The binder in this study covers a varied stretch of a bacterial dehydrogenase: an exposed edge of β-sheet, flanked by helices that offer hydrophobic patches and a few polar side chains. It is an 86-residue minibinder whose first strand pairs with that edge while its second helix rests alongside.

Target sequence: MTHTMLLLLRKSKHPRIVNIASTTASQALASDPSSMFGREDTIVAYASSKAALTMLTVQYANAFRRSAEYAHLKINSATPGYIATGFNGFSGNRSVEEGARIVVELATLSDNGPSGGFFNDAGVVPW

Starting binder: QSEYPDYEVLISVDDDNGVHLLLHFLYADKGGDPDDPDDPLKVMVDGSEPPEPPLSPEEFEEFLKKYEDNPSVQIARAAIEMLRNR

In silico complex, binder last:
């Protein structure tokens, strides 16, 4: 994240960052042999990249919370689920619109909303 | 600015190579100007790559077209449309 982006977001009254992550980034689910993510042959680079993004979400949330200039900035990770796209031959179990709902929700959080979290449209995703 | 919308949104997407890109979207329909150094439209590549300069509206659309089959890009586009219709 650049200084330029942070300077613009500082001027916003309700700045929100939504990181589009993946459920494959959940270490709890990936290590659970009873979950589909513990049995799945997920590509290592993709899952690791998405886990780095969820860690960045936490670290930036911590930094913003400690900063008077950025204390109002909320940052969260979203997982849209497995979306049916042309890329995967429409084998996903969710539409793009269904996957986008959590992104919109995190983008429009009230001042009492969370920061530093990992969510799908049903609630909290374990780290 | 007192006339800015209530929410300014930065949405992070990836490409298929595991590189994370940050797309800055204003909630209320603020257009981009490629000649304006304060334009909030920006793409940032995760990892070891340095921050990139702001993209023009045309460069941004070309970037989205390049990755139009990427699930995260499709999600980001749908989210932007939903935000603009609120």
């Amino acid at each position: 994240m650049t200084h330029t982006m942070l300077l613009l977001l500082r001027k916003s009254k309700h700045p929100r960052i939504v990181n589009i992550a993946s459920t494959t980034a959940s270490q709890a689910l990936a290590s659970d042999p009873s979950s589909m993510f513990g049995r799945e042959d997920t590509i290592v680079a993709y899952a690791s990249s998405k886990a780095a993004l969820t860690m960045l979400t936490v670290q930036y949330a911590n930094a913003f919370r400690r900063s008077a200039e950025y204390a109002h900035l909320k940052i969260n990770s979203a997982t849209p689920g497995y979306i049916a796209t042309g890329f995967n031959g429409f084998s996903g179990n969710r539409s793009v619109e269904e996957g986008a709902r959590i992104v919109v929700e995190l983008a429009t959080l009230s001042d009492n909303g969370p920061s530093g979290g990992f969510f799908n449209d049903a609630g909290v995703v374990p780290w | 600015q007192s006339e800015y919308p209530d929410y300014e949104v930065l949405i992070s997407v990836d490409d298929d190579n595991g590189v994370h890109l940050l797309l800055h979207f204003l909630y209320a329909d603020k257009g981009g100007d490629p000649d304006d150094p304060d334009d909030p439209l920006k793409v940032m590549v995760d990892g070891s790559e340095p921050p990139e300069p702001p993209l023009s509206p045309e460069e941004f659309e070309e970037f989205l077209k390049k990755y139009e089959d990427n699930p995260s890009v499709q999600i980001a586009r749908a989210a932007i449309e939903m935000l603009r219709n609120r």

All structures and outcomes here come from comparing computed predictions, with nothing measured. Each trial makes changes to the best binder so far, called the reference.

## Trial 1: E8S/P40R/E52D

Our model estimates that E8S/P40R/E52D boosts binding. On the binder's first strand, Ser8 keeps the glutamate's backbone pairing with target Arg16 and adds backbone bonds to Ser12 and His14, plus contact with Leu9. A smaller side chain may let the strand settle closer. Binder positions 40 and 52 make no lasting contact, though they could contribute indirectly. All three changes carry forward.

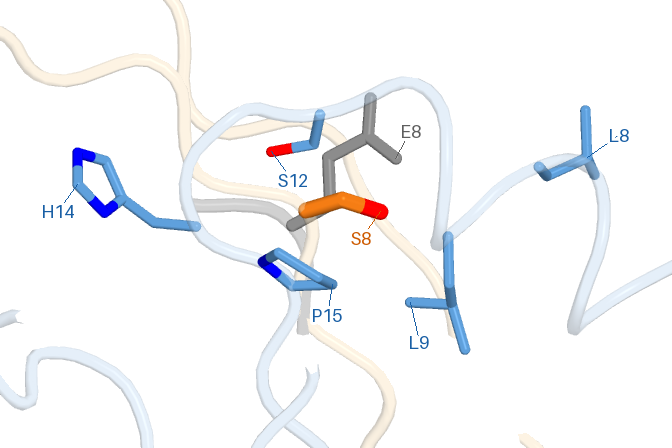
E8S, with the old side chain in gray, the new one in orange, and target Leu8, Leu9, Ser12, His14 and Pro15 in blue. In every panel, a dashed line is a polar contact in that particular model; the description keeps to bonds found in a majority of the models.

## Trial 2: S12R/K42R/P54L

Predicted binding strength for S12R/K42R/P54L seems level with the reference. Binder Arg12 keeps the backbone bonds to target Val18 and Ile20, and its longer side chain reaches Leu53. On the third strand, Arg42 only grazes target Leu8, where lysine rested, and binder Leu54 stays clear of the interface. The reference stands.

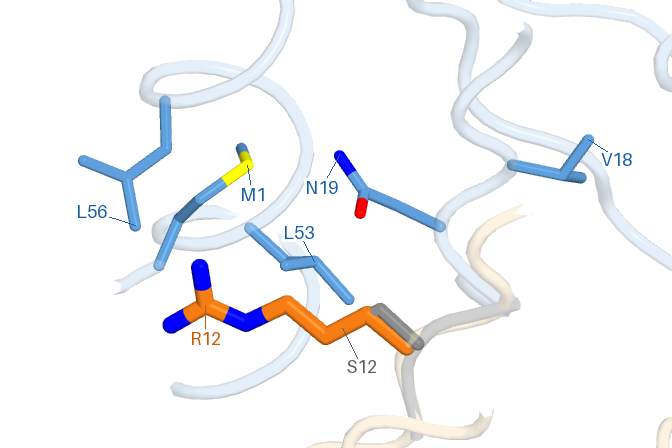
S12R beside target Val18, Asn19, Leu53 and Leu56.

## Trial 3: S12R/G31D/K42R

Following S12R/G31D/K42R, the complex is predicted to be more stable. Arg12 again reaches target Leu53, and this time Arg42 holds on to target Leu8. A binder loop also engages, with Asp46, Glu49 and Pro50 meeting target Met1, Thr4 and Met5, respectively.

This variant differs from the previous one only in having Asp31 and keeping Pro54. Neither has a steady target partner, so that difference probably acts indirectly. It becomes the reference.

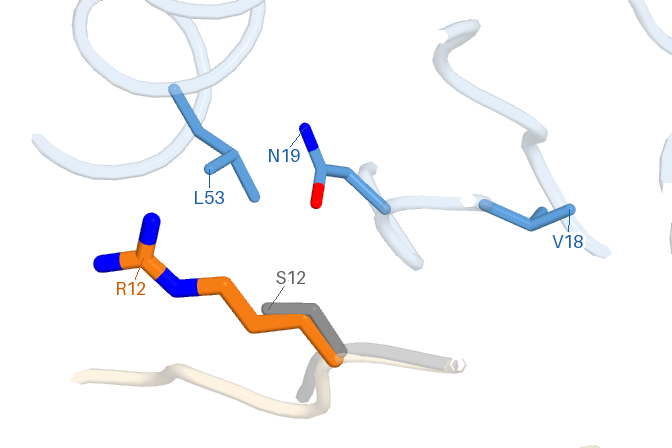
S12R with target Val18, Asn19 and Leu53.

## Trial 4: I11E/R12T/P71V

For I11E/R12T/P71V, we'd expect weaker binding than the reference's. Binder Ile11 sits against target Ile20 and Val103, whereas glutamate only brushes Ile20. Thr12 loses the backbone pairing and the binder shifts, although Val71 finds target Ile83. Placing a charge in a hydrophobic patch is a likely cost, but it is not tested alone.

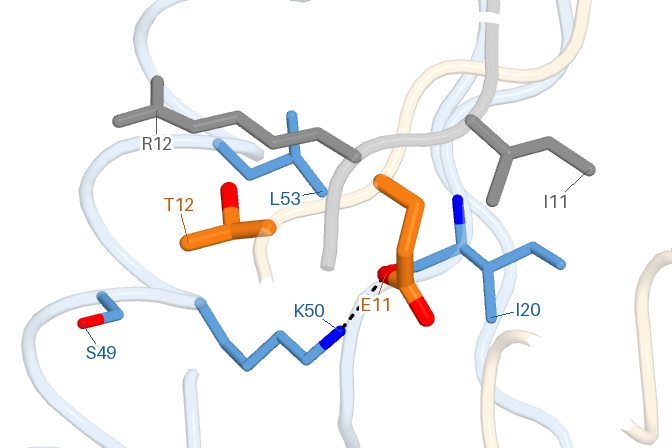
R12T and I11E near target Ile20, Lys50 and Leu53, with the old binder laid onto the new pose.

## Trial 5: S8I/I75G

The S8I/I75G variant's predicted affinity sinks far below the reference. On the binder's second helix, Ile75 fills a patch formed by target Pro80, Val96, Gly99 and Ala100, which glycine leaves nearly empty. The binder moves, and Ile8 pairs with target Ile20 instead of His14 and Arg16. Lost helix packing or added bulk on the strand could each encourage this slip.

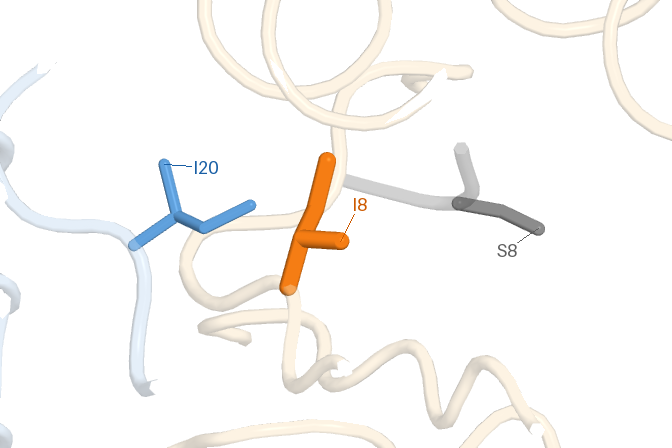
S8I beside target Ile20, with the old binder laid onto the new pose.

## Trial 6: D6L/K30T/I75V

Honestly, D6L/K30T/I75V looks like a step backward in the prediction. Binder Val75, one carbon smaller than isoleucine, keeps target Pro80 and Ala100 but loses Val96 and Gly99. Just before the first strand, Leu6 gives up backbone pairing with target Lys13. Either loss may matter, while binder position 30 remains off the interface.

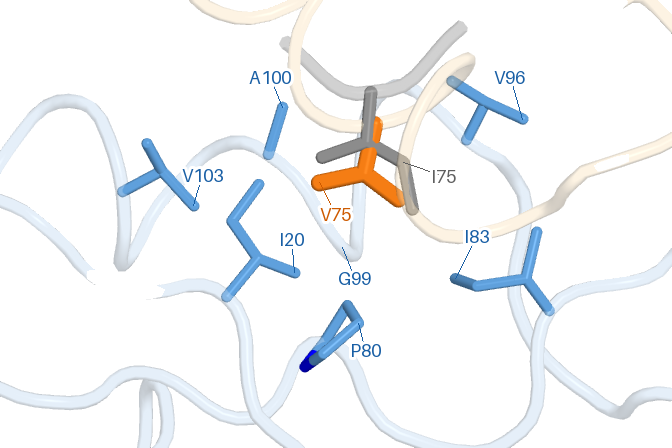
I75V among target Pro80, Val96, Gly99 and Ala100.

## Trial 7: S8Q/L10F

Our model estimates that S8Q/L10F diminishes binding. Binder Gln8 gains a hydrogen bond to the backbone of target Leu8 but loses its pairing with His14. Phe10 trades target Met1 for Met5, and binder Asp6 loses its pairing with target Lys13. The two larger side chains may pry this end of the strand away.

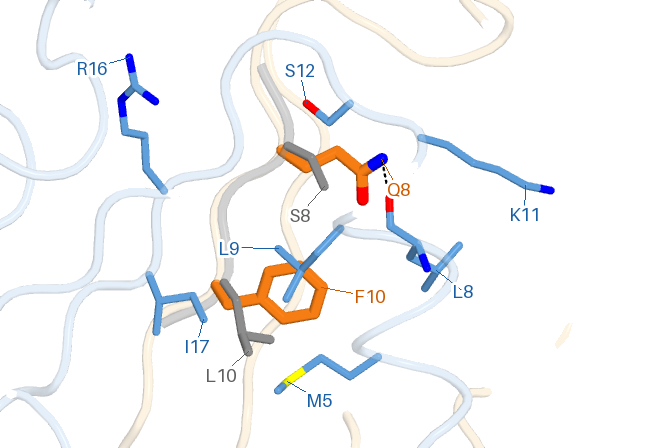
L10F and S8Q with target Met5, Leu8, Leu9, Ser12 and Ile17.

## Trial 8: V9I/R42M/E49H

Computed binding strength for V9I/R42M/E49H seems about equal to the reference's. Binder Ile9 touches target Ala107 just as valine does, and Met42 adds target Met5 to its Leu8 contact. His49 loses the hydrogen bond to target Thr4, and neighboring loop contacts go too. Gains and losses may cancel, and the changes are not kept.

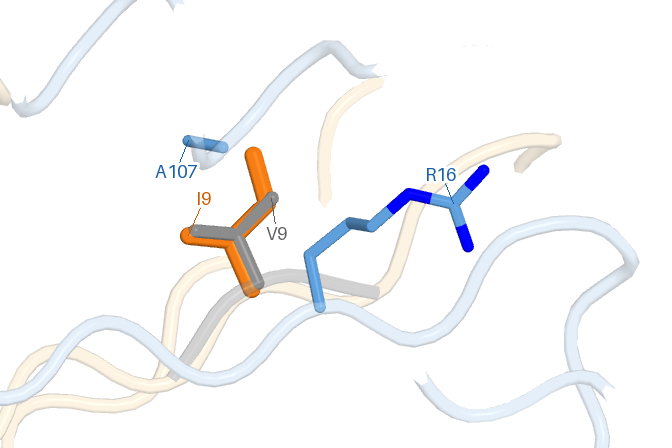
V9I beside target Arg16 and Ala107.

## Trial 9: L10Y/I75W

Following L10Y/I75W, the modelled complex is less stable. Binder Tyr10 swaps target Met1 for Met5, while Trp75 gains target Ile83 and loses Ala100. As in the Phe10 variant, binder position 8 stops pairing with target His14. An aromatic ring at position 10 may therefore crowd the strand, though the tryptophan could also be responsible.

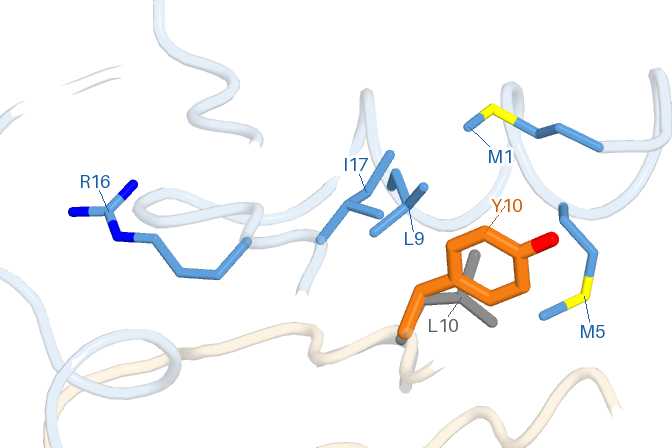
L10Y among target Met1, Met5, Leu9 and Ile17.

## Trial 10: G47T/S48P

For G47T/S48P, we'd expect binding to be weaker. Both binder loop residues lose their faint contact with target Thr2. Elsewhere, Arg42 leaves target Leu8 and Tyr7 loses target Ala107. Replacing glycine and adding proline restricts the backbone, which might reshape the loop, but the direct contacts explain little.

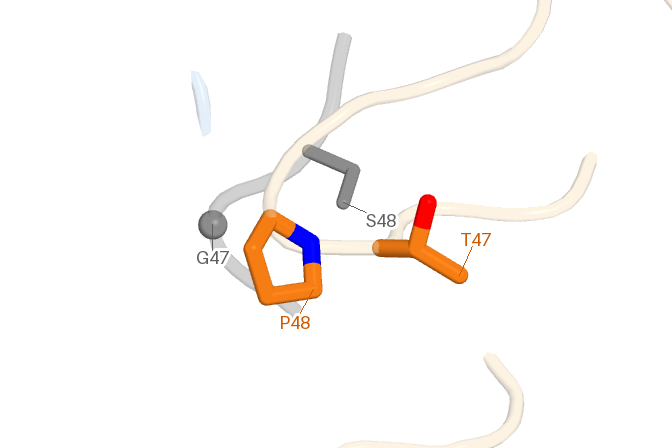
G47T and S48P, with the old binder laid onto the new pose and no target residue close enough to draw.

## Trial 11: D16V/M44F/E49Y

The D16V/M44F/E49Y variant's predicted affinity stays about level with the reference. In a binder loop, Val16 replaces a hydrogen bond to the backbone of target Tyr46 with nonpolar contact spanning Ala45 and Tyr46. Phe44 loses target Met5, and Tyr49 loses the bond to target Thr4. These peripheral contacts appear exchangeable, and the reference is unchanged.

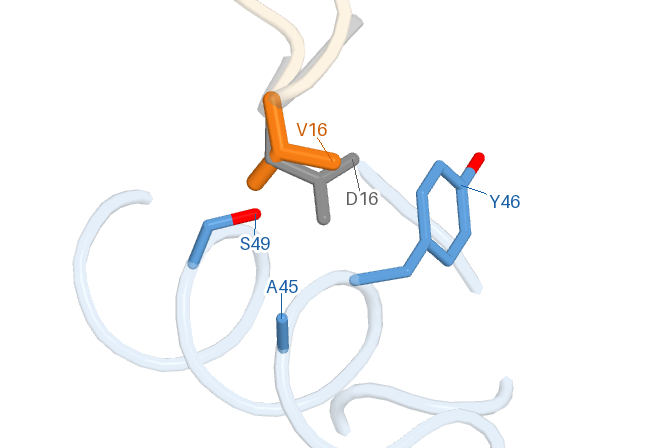
D16V beside target Ala45, Tyr46 and Ser49.

## Trial 12: D14E/D15Y

As modelled, D14E/D15Y looks like a wash. At the end of the binder's first strand, Asp14 hardly reaches target Lys50, while the longer Glu14 hydrogen-bonds to Ser49. Tyr15 gives up the aspartate's contact with target Tyr46, perhaps offsetting that gain. Neither change is kept.

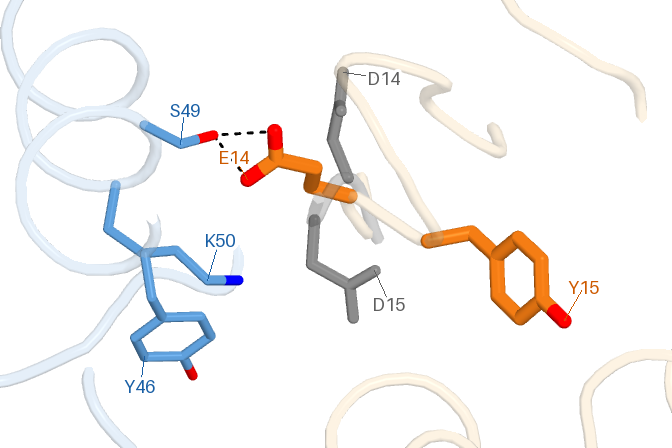
D14E and D15Y near target Tyr46, Ser49 and Lys50.

## Trial 13: Y7M/R12H/R42M

Our model estimates that Y7M/R12H/R42M weakens binding. Binder Tyr7 lies against target His14, Arg16, Ala107 and Thr108, and hydrogen-bonds to the backbone of Thr108 and Leu109. Methionine, with neither ring nor hydroxyl, keeps only contact with Thr108. His12 gains a bond to target Asn19 but loses Leu53, and Met42 leaves target Leu8, so the cost may be shared.

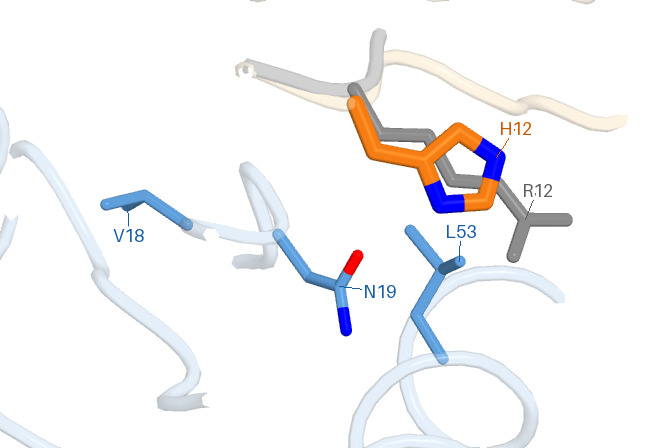
R12H with target Val18, Asn19 and Leu53.

## Trial 14: R12K/D46Q/I75N

Predicted binding strength for R12K/D46Q/I75N seems lower than for the reference. Binder Asn75 retains only target Pro80, and its polar amide is probably a poor match for that hydrophobic patch. Lys12 also loses target Leu53, and Gln46 drops the hydrogen bond to target Met1.

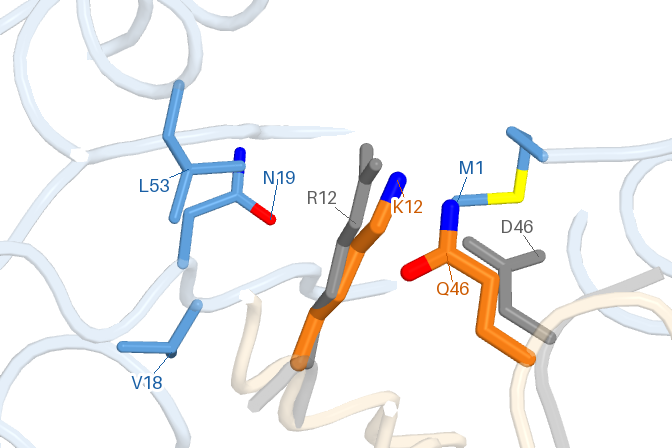
R12K and D46Q with target Met1, Val18, Asn19 and Leu53.

## Trial 15: Y7N/S8K/D16R

Following Y7N/S8K/D16R, the complex is computed to be less stable. Of the tyrosine's partners, binder Asn7 keeps only target His14, and binder Lys8 and Asp6 both lose their backbone pairing with that residue. Arg16 of the binder gains a backbone bond to target Ser49, apparently too little to make up for fraying at the strand's other end.

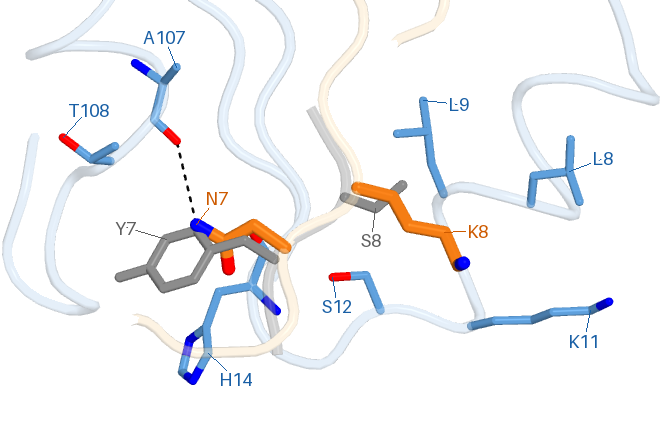
S8K and Y7N near target Ser12, His14, Ala107 and Thr108.

## Trial 16: D14L/S72D

For D14L/S72D, we'd expect stronger binding than the reference's. Binder Leu14 settles against target Ser49 and Leu53, where aspartate only skimmed Lys50. On the second helix, Asp72 forms a salt bridge with target Lys50 and meets Ile20 more fully than serine did.

The target's leucine thus gets a nonpolar neighbor and its lysine a charged partner, and either could drive the gain. Both changes carry forward, even though binder Tyr7 loses several contacts.

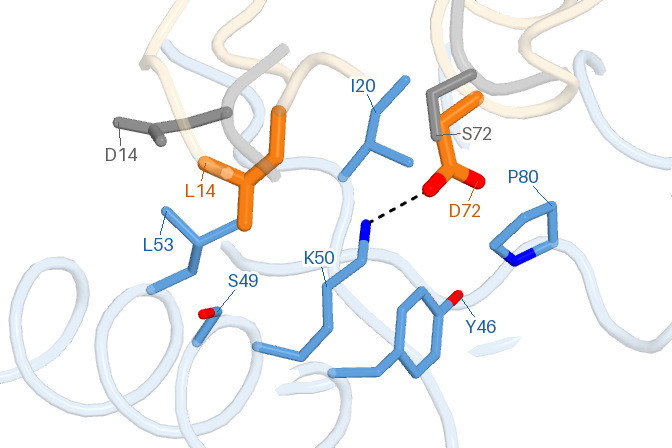
D14L and S72D with target Ile20, Ser49, Lys50 and Leu53.

## Trial 17: H24L/M44F/P54L

The H24L/M44F/P54L variant's affinity is predicted to fall below the new reference. On the binder's second strand, Leu24 touches target Leu8 and Leu9 in place of Met5, while Arg42 loses target Leu8. Phe44 keeps target Met5, and binder position 54 still has no partner. M44F and P54L each appeared in a neutral trial, so suspicion falls on H24L, without proof.

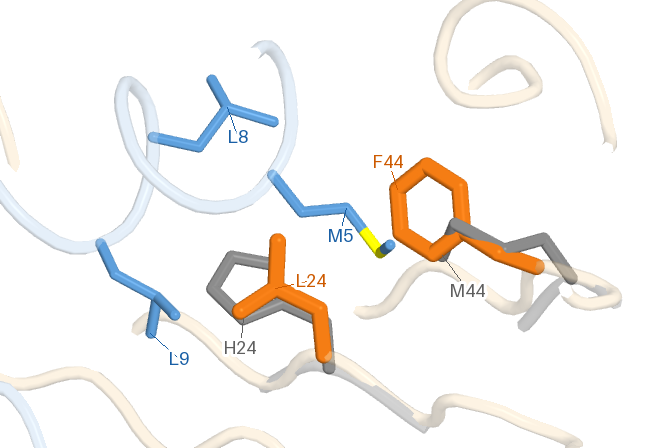
H24L and M44F beside target Met5, Leu8 and Leu9.

## Trial 18: L14D/E49N

Honestly, L14D/E49N looks like a large step backward in predicted binding. Binder Asp14 loses target Ser49 and scarcely reaches Leu53, while Asn49 lets go of target Thr2 and Thr4. Earlier variants tolerated replacing Glu49, which points toward position 14. Besides losing packing, the restored aspartate may now repel binder Asp72.

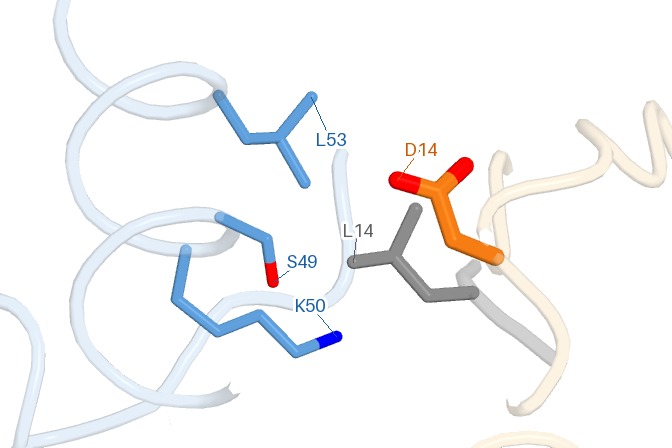
L14D near target Ser49, Lys50 and Leu53.

## Trial 19: L22S/H24L/P71E

Our model estimates that L22S/H24L/P71E sharply diminishes binding. Binder Leu24 again moves from target Met5 to Leu8 and Leu9, and Ser22 picks up target Met5. Glu71 loses the proline's contact with target Thr85. The contacts don't fully explain so large a drop. Leu22, which had no steady target partner, may support the binder's own fold.

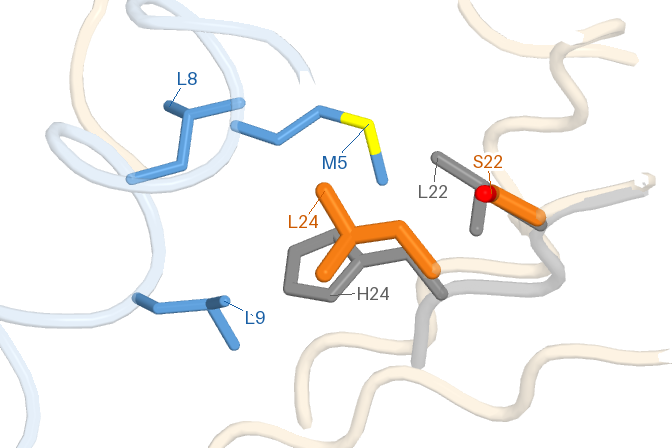
H24L and L22S with target Met5, Leu8 and Leu9.

## The resulting design

The best design comes from trial 16 and is predicted to bind far better than the start, with a confidently modelled interface. It carries E8S/S12R/D14L/G31D/P40R/K42R/E52D/S72D.

Final binder: QSEYPDYSVLIRVLDDNGVHLLLHFLYADKDGDPDDPDDRLRVMVDGSEPPDPPLSPEEFEEFLKKYEDNPDVQIARAAIEMLRNR

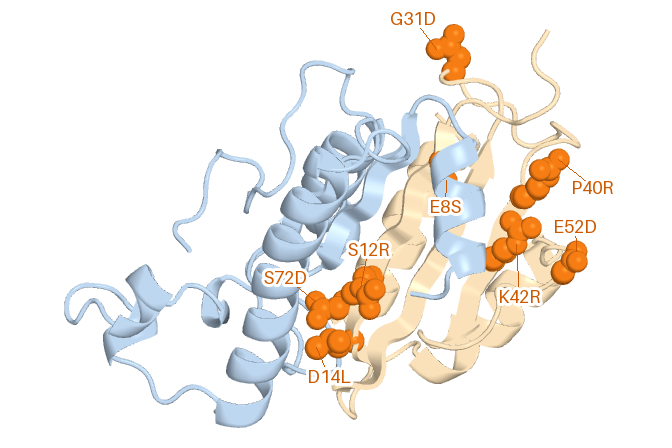
The whole final complex, with the target in pale blue, the binder in pale orange and the side chains that differ from the start as orange spheres.

## What this target wants

The predictions favor a binder strand that pairs with the target backbone from Lys13 to Ile20. Because changes came in groups, the preferences at single positions are inferences. The strand fares best with tyrosine at 7, a small serine at 8, aliphatic side chains at 9 to 11, and arginine at 12 and leucine at 14 reaching target Leu53.

On the binder's second helix, they favor aspartate at 72 opposite target Lys50, and isoleucine at 75 in the patch around target Pro80, Val96 and Ala100. Every variant replacing Ile75 fares worse, as does every one replacing binder Tyr7, Leu10, His24 or Pro71. Binder positions 15, 16, 42, 44 and 49 can vary in some combinations.

The predictions argue against bulk at binder position 8, aromatic rings at 10, a charge at 11, a return to aspartate at 14 alongside Asp72, and a stiffer loop at 47 and 48.